# A minibinder against a DUF2218 domain-containing protein

The binder covers a mostly helical surface of a DUF2218 domain-containing protein from Actinomycetes. A phenylalanine, a glutamine and histidines form the middle of this patch, and arginines surround them.

Target sequence: MAETWTARAAVATDAAERYAKQLAAHLGRRAEVREEPGGRRVVLGDGSCLLVAGDTVLELSAEAPSAESLERVQHVVGSHLERFGSRRELVVDWSGPTS

Starting binder, 94 residues: MSEEEKRRRAAELYRRFLEVVAREGRRLGMSEEEIRREVAFLEELIEQKREAGYTAAEIMDLLAFFADDIVERASPEALAEFRELERRAQEVDQ

A model of the two together, with the target as the first chain:
Amino acid sequence: MAETWTARAAVATDAAERYAKQLAAHLGRRAEVREEPGGRRVVLGDGSCLLVAGDTVLELSAEAPSAESLERVQHVVGSHLERFGSRRELVVDWSGPTS
Amino acid sequence: MSEEEKRRRAAELYRRFLEVVAREGRRLGMSEEEIRREVAFLEELIEQKREAGYTAAEIMDLLAFFADDIVERASPEALAEFRELERRAQEVDQ
């Protein structure tokens, strides 16, 4: 039976759309980016992360078929996003992973 | 050194960084369109962080991080150029 591992983060920022665009543009050099209702999905190997920009929050929803793949998605998305706000303007605290 | 002179010198270093990025991108087989997109992304990053008060060294470090596809595959000559630009950015901040 296939498993789906998930993790979520709500990143406080009043520039969520700007950071979502920057992250998608950077990662999209090597990864597929799909436009979805409500956001952008970055496909990273066998996992993905959905980026949903609100007014005061950037919501991240990562998923993958294994905990190891999910961890890679979390690391790639989290580390790059935190570098965009490197003076600790963006803090990514994941809730998960869960299966 | 005055703040205006620091900004002018830093801007020259960023421009040089982007020129080396473009040159190396061509050597690595990137299309002109891909290079323009990469440069535009980095230019926006420069302006965003300059407006946020980041130092020249901080901005140069971010440029190297986000230009990883090119910097990691750069020729020895281009790597030396990138490192020299990083060093000079630290000098501007002093």

The binder meets the patch with helices 2 and 3 and the loop between them. Every structure and binding outcome here comes from computation rather than experiment. Each trial makes one or more replacements in the template, the best design so far, and is compared with it.

## Around target R83 and F84

Problem 1: Binder K49, in helix 2, hydrogen-bonds to the backbone of target F84 and forms a salt bridge with E89. How does K49→N change affinity?

Solution: It probably lowers it sharply. The variant cannot be placed reliably on the target. Asparagine is neutral and likely too short to make lysine's contacts.

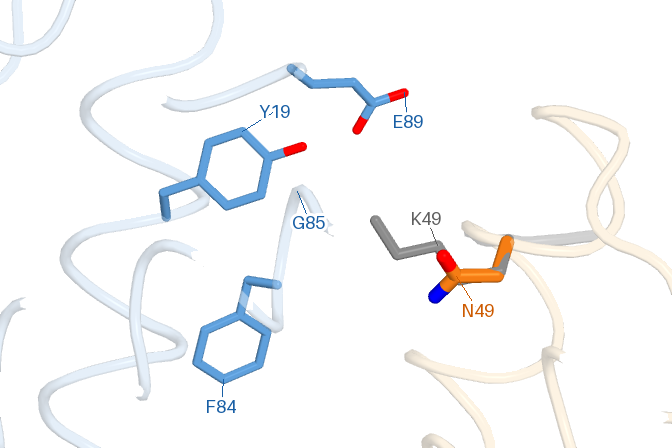
K49→N laid onto the template's pose, with the old side chain gray, the new one orange and target Y19, F84, G85 and E89 blue. Dashes in these pictures mark polar contacts in a single prediction; a bond that most other predictions lack is treated as absent in the text.

Problem 2: Binder Y54, in the loop, lies against target R87 and hydrogen-bonds to its backbone. Binder F65, in helix 3, rests on target H80 and R83. Does the binder attach better after Y54→S/F65→D?

Solution: No, it is predicted to attach far less well, with no dependable binding arrangement. Both replacements trade a broad ring for a small polar group, so either could be responsible.

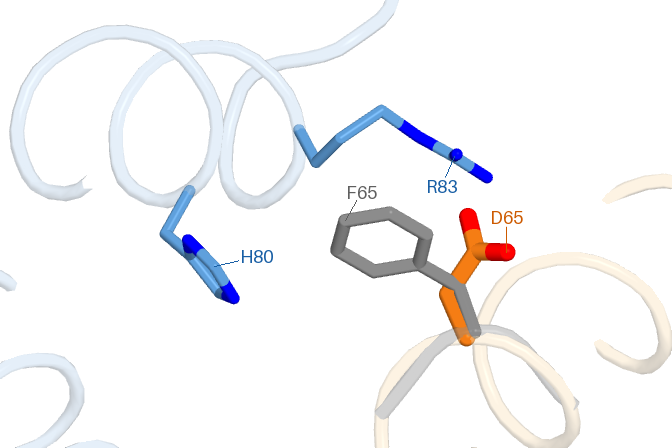
F65→D laid onto the template's pose, beside target H80 and R83.

Problem 3: In binder helix 3, E58 pairs with target R87, and F66 contacts target H26, R83 and F84. What is the expected outcome of E58→D/F66→W?

Solution: Probably much diminished binding. The binder's placement becomes uncertain. Aspartate may fall short of the arginine, or tryptophan may crowd the center.

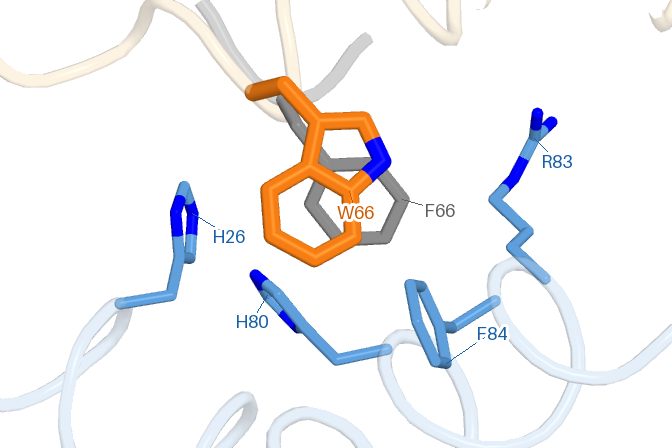
F66→W among target H26, H80, R83 and F84.

Problem 4: Binder F65 lays its ring against target H80 and R83. In which direction does F65→W push binding?

Solution: Steeply downward, by prediction. No trustworthy complex emerges, perhaps because the fused rings are too wide for this spot.

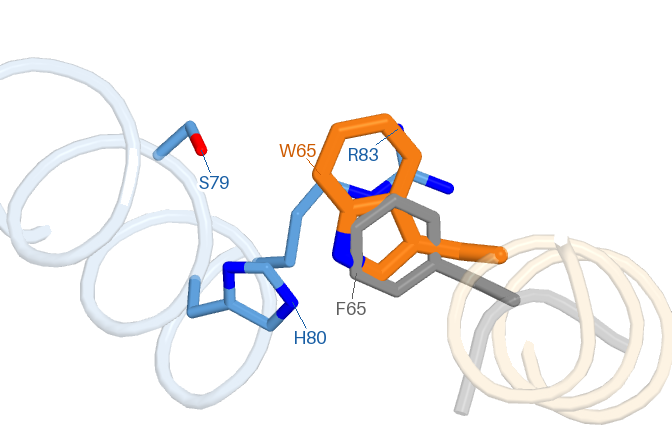
F65→W beside target S79, H80 and R83.

## The charged rim and aromatic center

Problem 5: Binder D61 and D68, in helix 3, form salt bridges with target R83 and R29, respectively. How does D61→E/D68→A change affinity?

Solution: It probably leaves it about unchanged, and the template stays. Neither new residue keeps a steady contact, while binder K49 gains hydrogen bonds to the backbone of target R83 and G85. These salt bridges may contribute little, or shifts elsewhere may offset their loss.

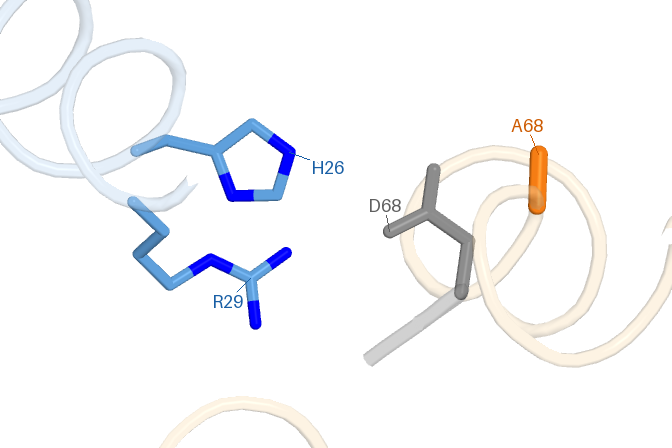
D68→A near target H26 and R29.

Problem 6: Binder F66 sits among target H26, R83 and F84. Does the binder attach better after F66→Y?

Solution: No, predicted attachment is far weaker, and the binder has no reliable position. Tyrosine adds only a hydroxyl, which suggests that the ring's tip lacks room or a hydrogen-bond partner.

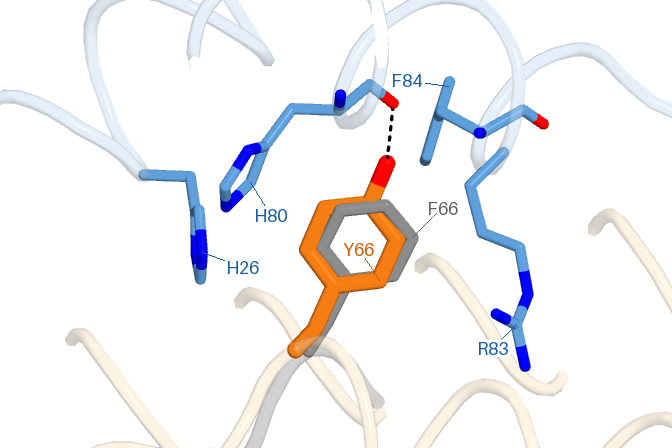
F66→Y among target H26, H80, R83 and F84.

Problem 7: Binder F41, in helix 2, touches target Q22, H26 and F84, sharing H26 and F84 with binder F66. What is the expected outcome of F41→W/F66→Y?

Solution: Probably greatly diminished binding, with the new contacts uncertain. F66→Y causes a large predicted loss alone, so this says little about W41.

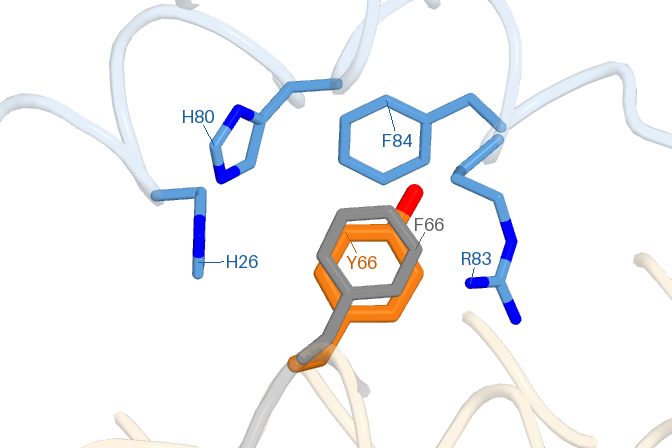
F66→Y from the paired replacement, laid onto the template's pose beside target H26, H80, R83 and F84.

## Along binder helix 2

Problem 8: Binder K49 reaches target E89 and the F84 backbone. In which direction does K49→F push binding?

Solution: Far downward, in the prediction. The complex is too uncertain to inspect, but phenylalanine's side chain offers neither a charge nor a hydrogen-bond donor, a plausible cause.

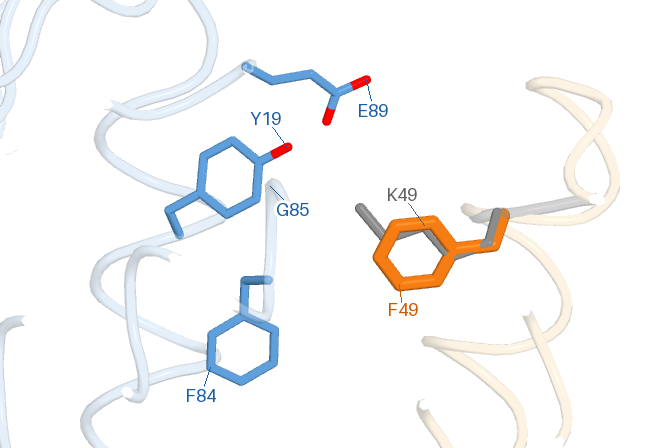
K49→F laid onto the template's pose near target Y19, F84, G85 and E89.

Problem 9: Binder F41 nestles against target Q22, H26 and F84. How does F41→Y change affinity?

Solution: It probably lowers it. No convincing placement results, and the cost may come from lengthening a ring in an already snug space.

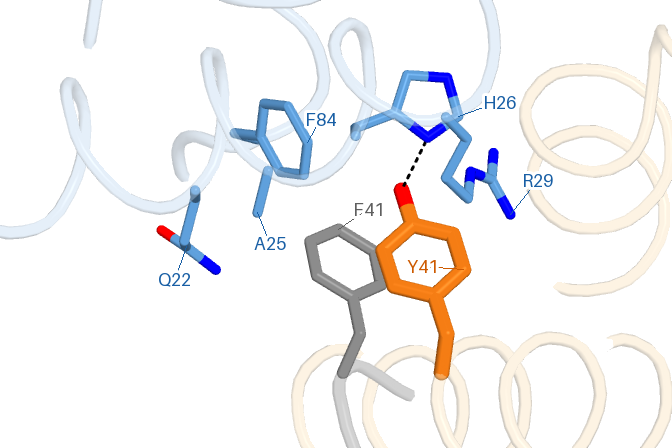
F41→Y beside target Q22, A25, H26, R29 and F84.

Problem 10: Binder Q48 leans on target R18 and hydrogen-bonds to Q22, while binder A52 only grazes target R87. Does the binder attach better after Q48→W/A52→D?

Solution: Yes, it is predicted to attach far better, and both replacements enter the template. W48 spreads across target R18, Y19, Q22 and F84, while D52 still only brushes R87. Binder E44 and E51 gain salt bridges with target K21 and R18, respectively. Tryptophan's broad surface is a likely contributor, though neither replacement is tested alone.

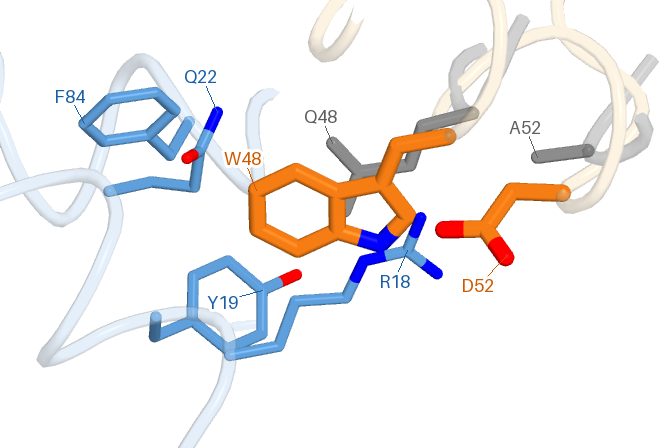
Q48→W/A52→D with target R18, Y19, Q22 and F84.

## The flanks at target H80 and R18

Problem 11: Binder F65 still rests on target H80 and R83. What is the expected outcome of F65→Y?

Solution: Probably improved binding, and Y65 joins the template. It touches the same residues, so the contacts do not explain the gain. A ring slimmer than tryptophan, with a polar tip, may suit these polar neighbors.

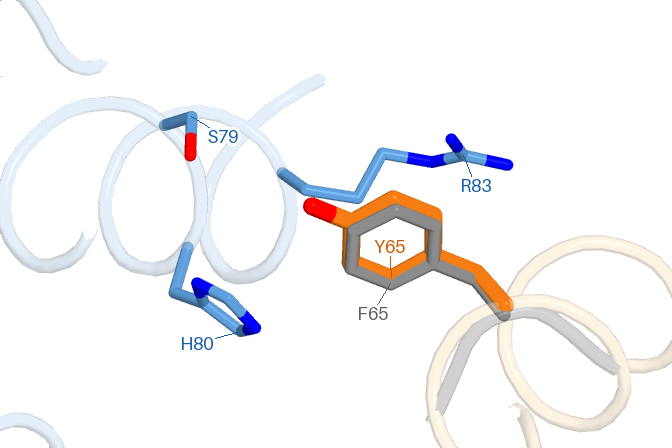
F65→Y beside target S79, H80 and R83.

Problem 12: In this template, binder K49 hydrogen-bonds to the target F84 backbone, and binder E51 pairs with target R18. In which direction does K49→R/E51→R push binding?

Solution: Strongly downward, as computed. R49 keeps the backbone bond and adds one to target Q22, but R51 puts positive charge beside R18. Binder L45 and W48 also lose touch with target F84. Repulsion and disturbed packing may both contribute.

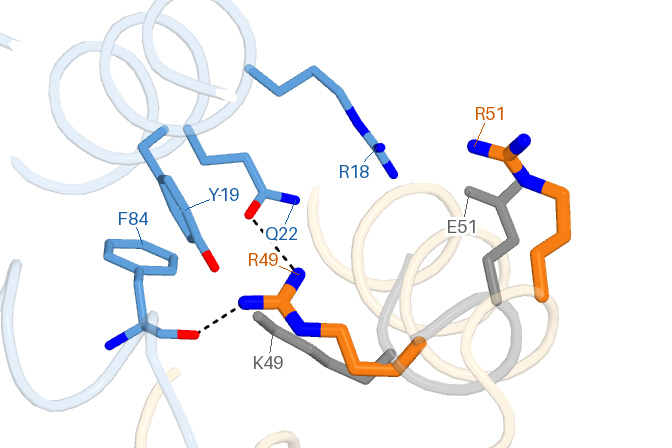
K49→R/E51→R with target R18, Y19, Q22 and F84.

Problem 13: The template retains K49's bond to target F84 and E51's salt bridge with target R18. How does K49→R/E51→K change affinity?

Solution: It probably lowers it greatly. R49 holds the backbone bond, K51 finds no lasting partner, and binder L45 and W48 again leave F84. Both this trial and the previous one introduce R49 and remove the salt bridge, so those effects cannot be separated.

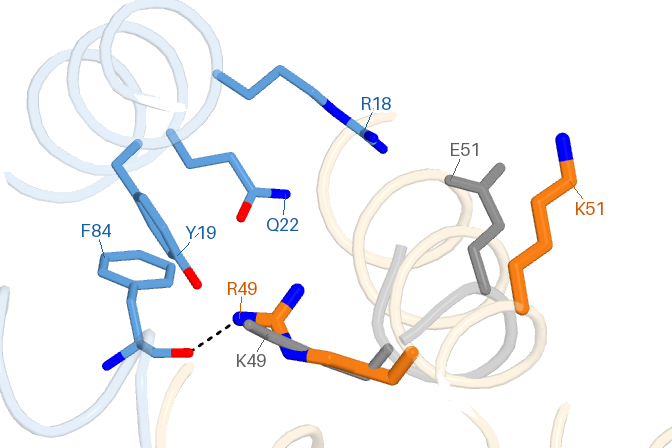
K49→R/E51→K with target R18, Y19, Q22 and F84.

## Around target Q22 and H26

Problem 14: Binder F66 makes nonpolar contact with target H26, R83 and F84. Does the binder attach better after F66→Q?

Solution: No, it is expected to attach less well. Q66 hydrogen-bonds to target Q22, touches H26 and bonds to it through the binder backbone. However, position 66 gives up R83 and F84, and binder F41 loses H26 and F84. The new bonds apparently do not repay the lost packing.

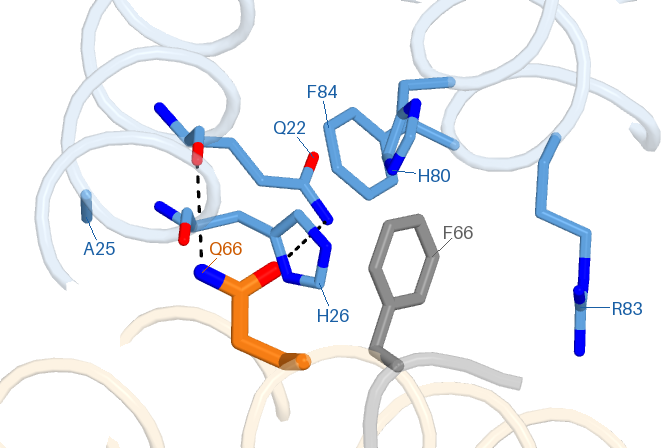
F66→Q among target Q22, H26, R83 and F84.

Problem 15: Binder F41 touches target Q22, A25, H26 and F84, and binder F66 touches target H26, R83 and F84. What is the expected outcome of F41→L/F66→Q?

Solution: Probably improved binding, and the pair is carried into the template. L41 lies against target Q22 and A25, and its backbone bonds to Q22. Q66 now hydrogen-bonds to target Q22, H26 and R29 while touching H26 and F84. Leucine is the only difference from the previous trial, and its smaller size may let glutamine settle in. Its effect without Q66 is untested.

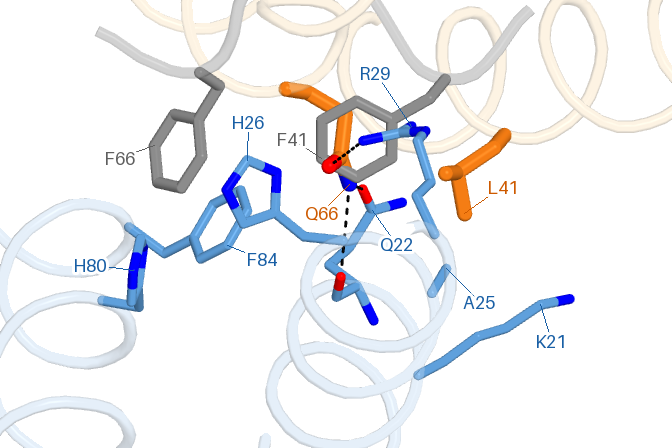
F41→L/F66→Q among target Q22, A25, H26, R29 and F84.

## Binder helices 3 and 4

Problem 16: Binder Y65 now touches target H26, H80, R83 and F84 and hydrogen-bonds to H80. Binder E72, further along helix 3, skims target R30. In which direction does Y65→R/E72→L push binding?

Solution: Downward, by prediction. R65 bonds to target R83 through its own backbone but brings like charges together, and L72 has no stable contact. Binder D61 loses its salt bridge with R83. Ring loss and repulsion are plausible causes, though L72 may share responsibility.

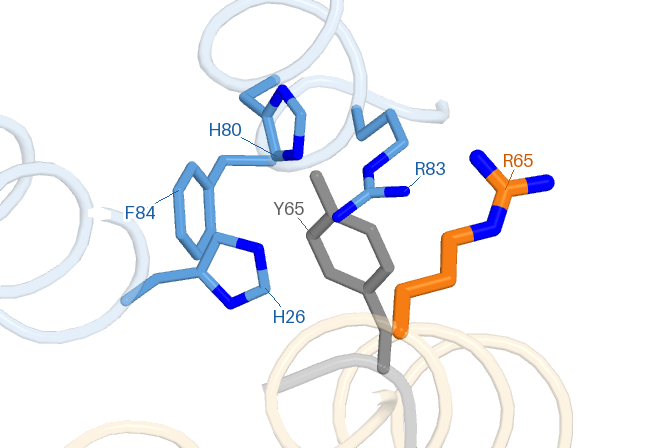
Y65→R beside target H26, H80, R83 and F84.

Problem 17: Binder A78 and Q90, in helix 4, make no persistent contact with the target. How does A78→S/Q90→R change affinity?

Solution: It probably leaves it about the same, and the template stands. Neither new side chain engages the target, which likely explains the result.

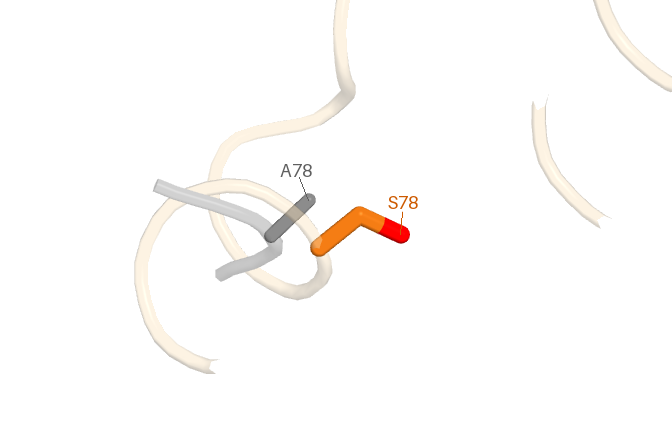
A78→S, with no target residue close enough to be drawn.

## The whole interface

The best design overall comes from trial 15. It carries F41→L/Q48→W/A52→D/F65→Y/F66→Q, has a confidently modelled interface, and is predicted to bind far better than the start.

Final sequence: MSEEEKRRRAAELYRRFLEVVAREGRRLGMSEEEIRREVALLEELIEWKREDGYTAAEIMDLLAYQADDIVERASPEALAEFRELERRAQEVDQ

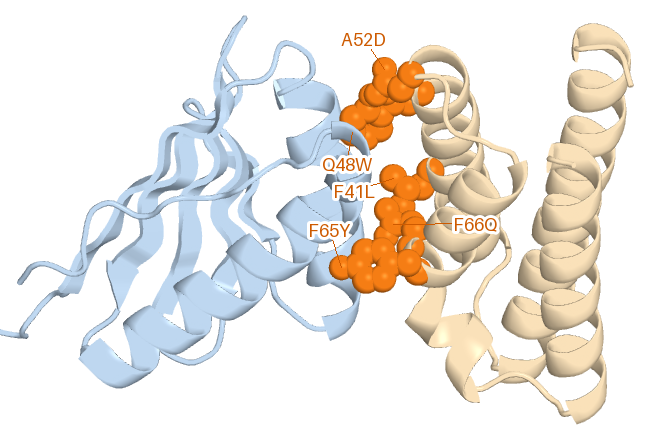
The final complex, with the target pale blue, the binder pale orange and side chains that differ from the start as orange spheres.

The predictions favor a broad aromatic at binder position 48, covering target A15, R18, Y19 and Q22, although tryptophan is tested only alongside D52. At position 65 they favor tyrosine against target H80 and R83. In the center they favor a hydrogen-bonding glutamine at 66, provided leucine accompanies it at 41.

They also favor keeping lysine at 49 to reach the target F84 backbone. Around the rim, the favored design meets positive charge with acids: binder E38, E44, E51 and E58 pair with target R29, K21, R18 and R87, respectively. Not every salt bridge appears essential, since those of binder D61 and D68 can be lost from the starting design at little predicted cost.

The predictions argue against tyrosine at 41 or 66, tryptophan at 65, and asparagine or phenylalanine at 49. On the weaker evidence of paired replacements, they also discourage positive side chains at 51 and 65, next to the target's arginines.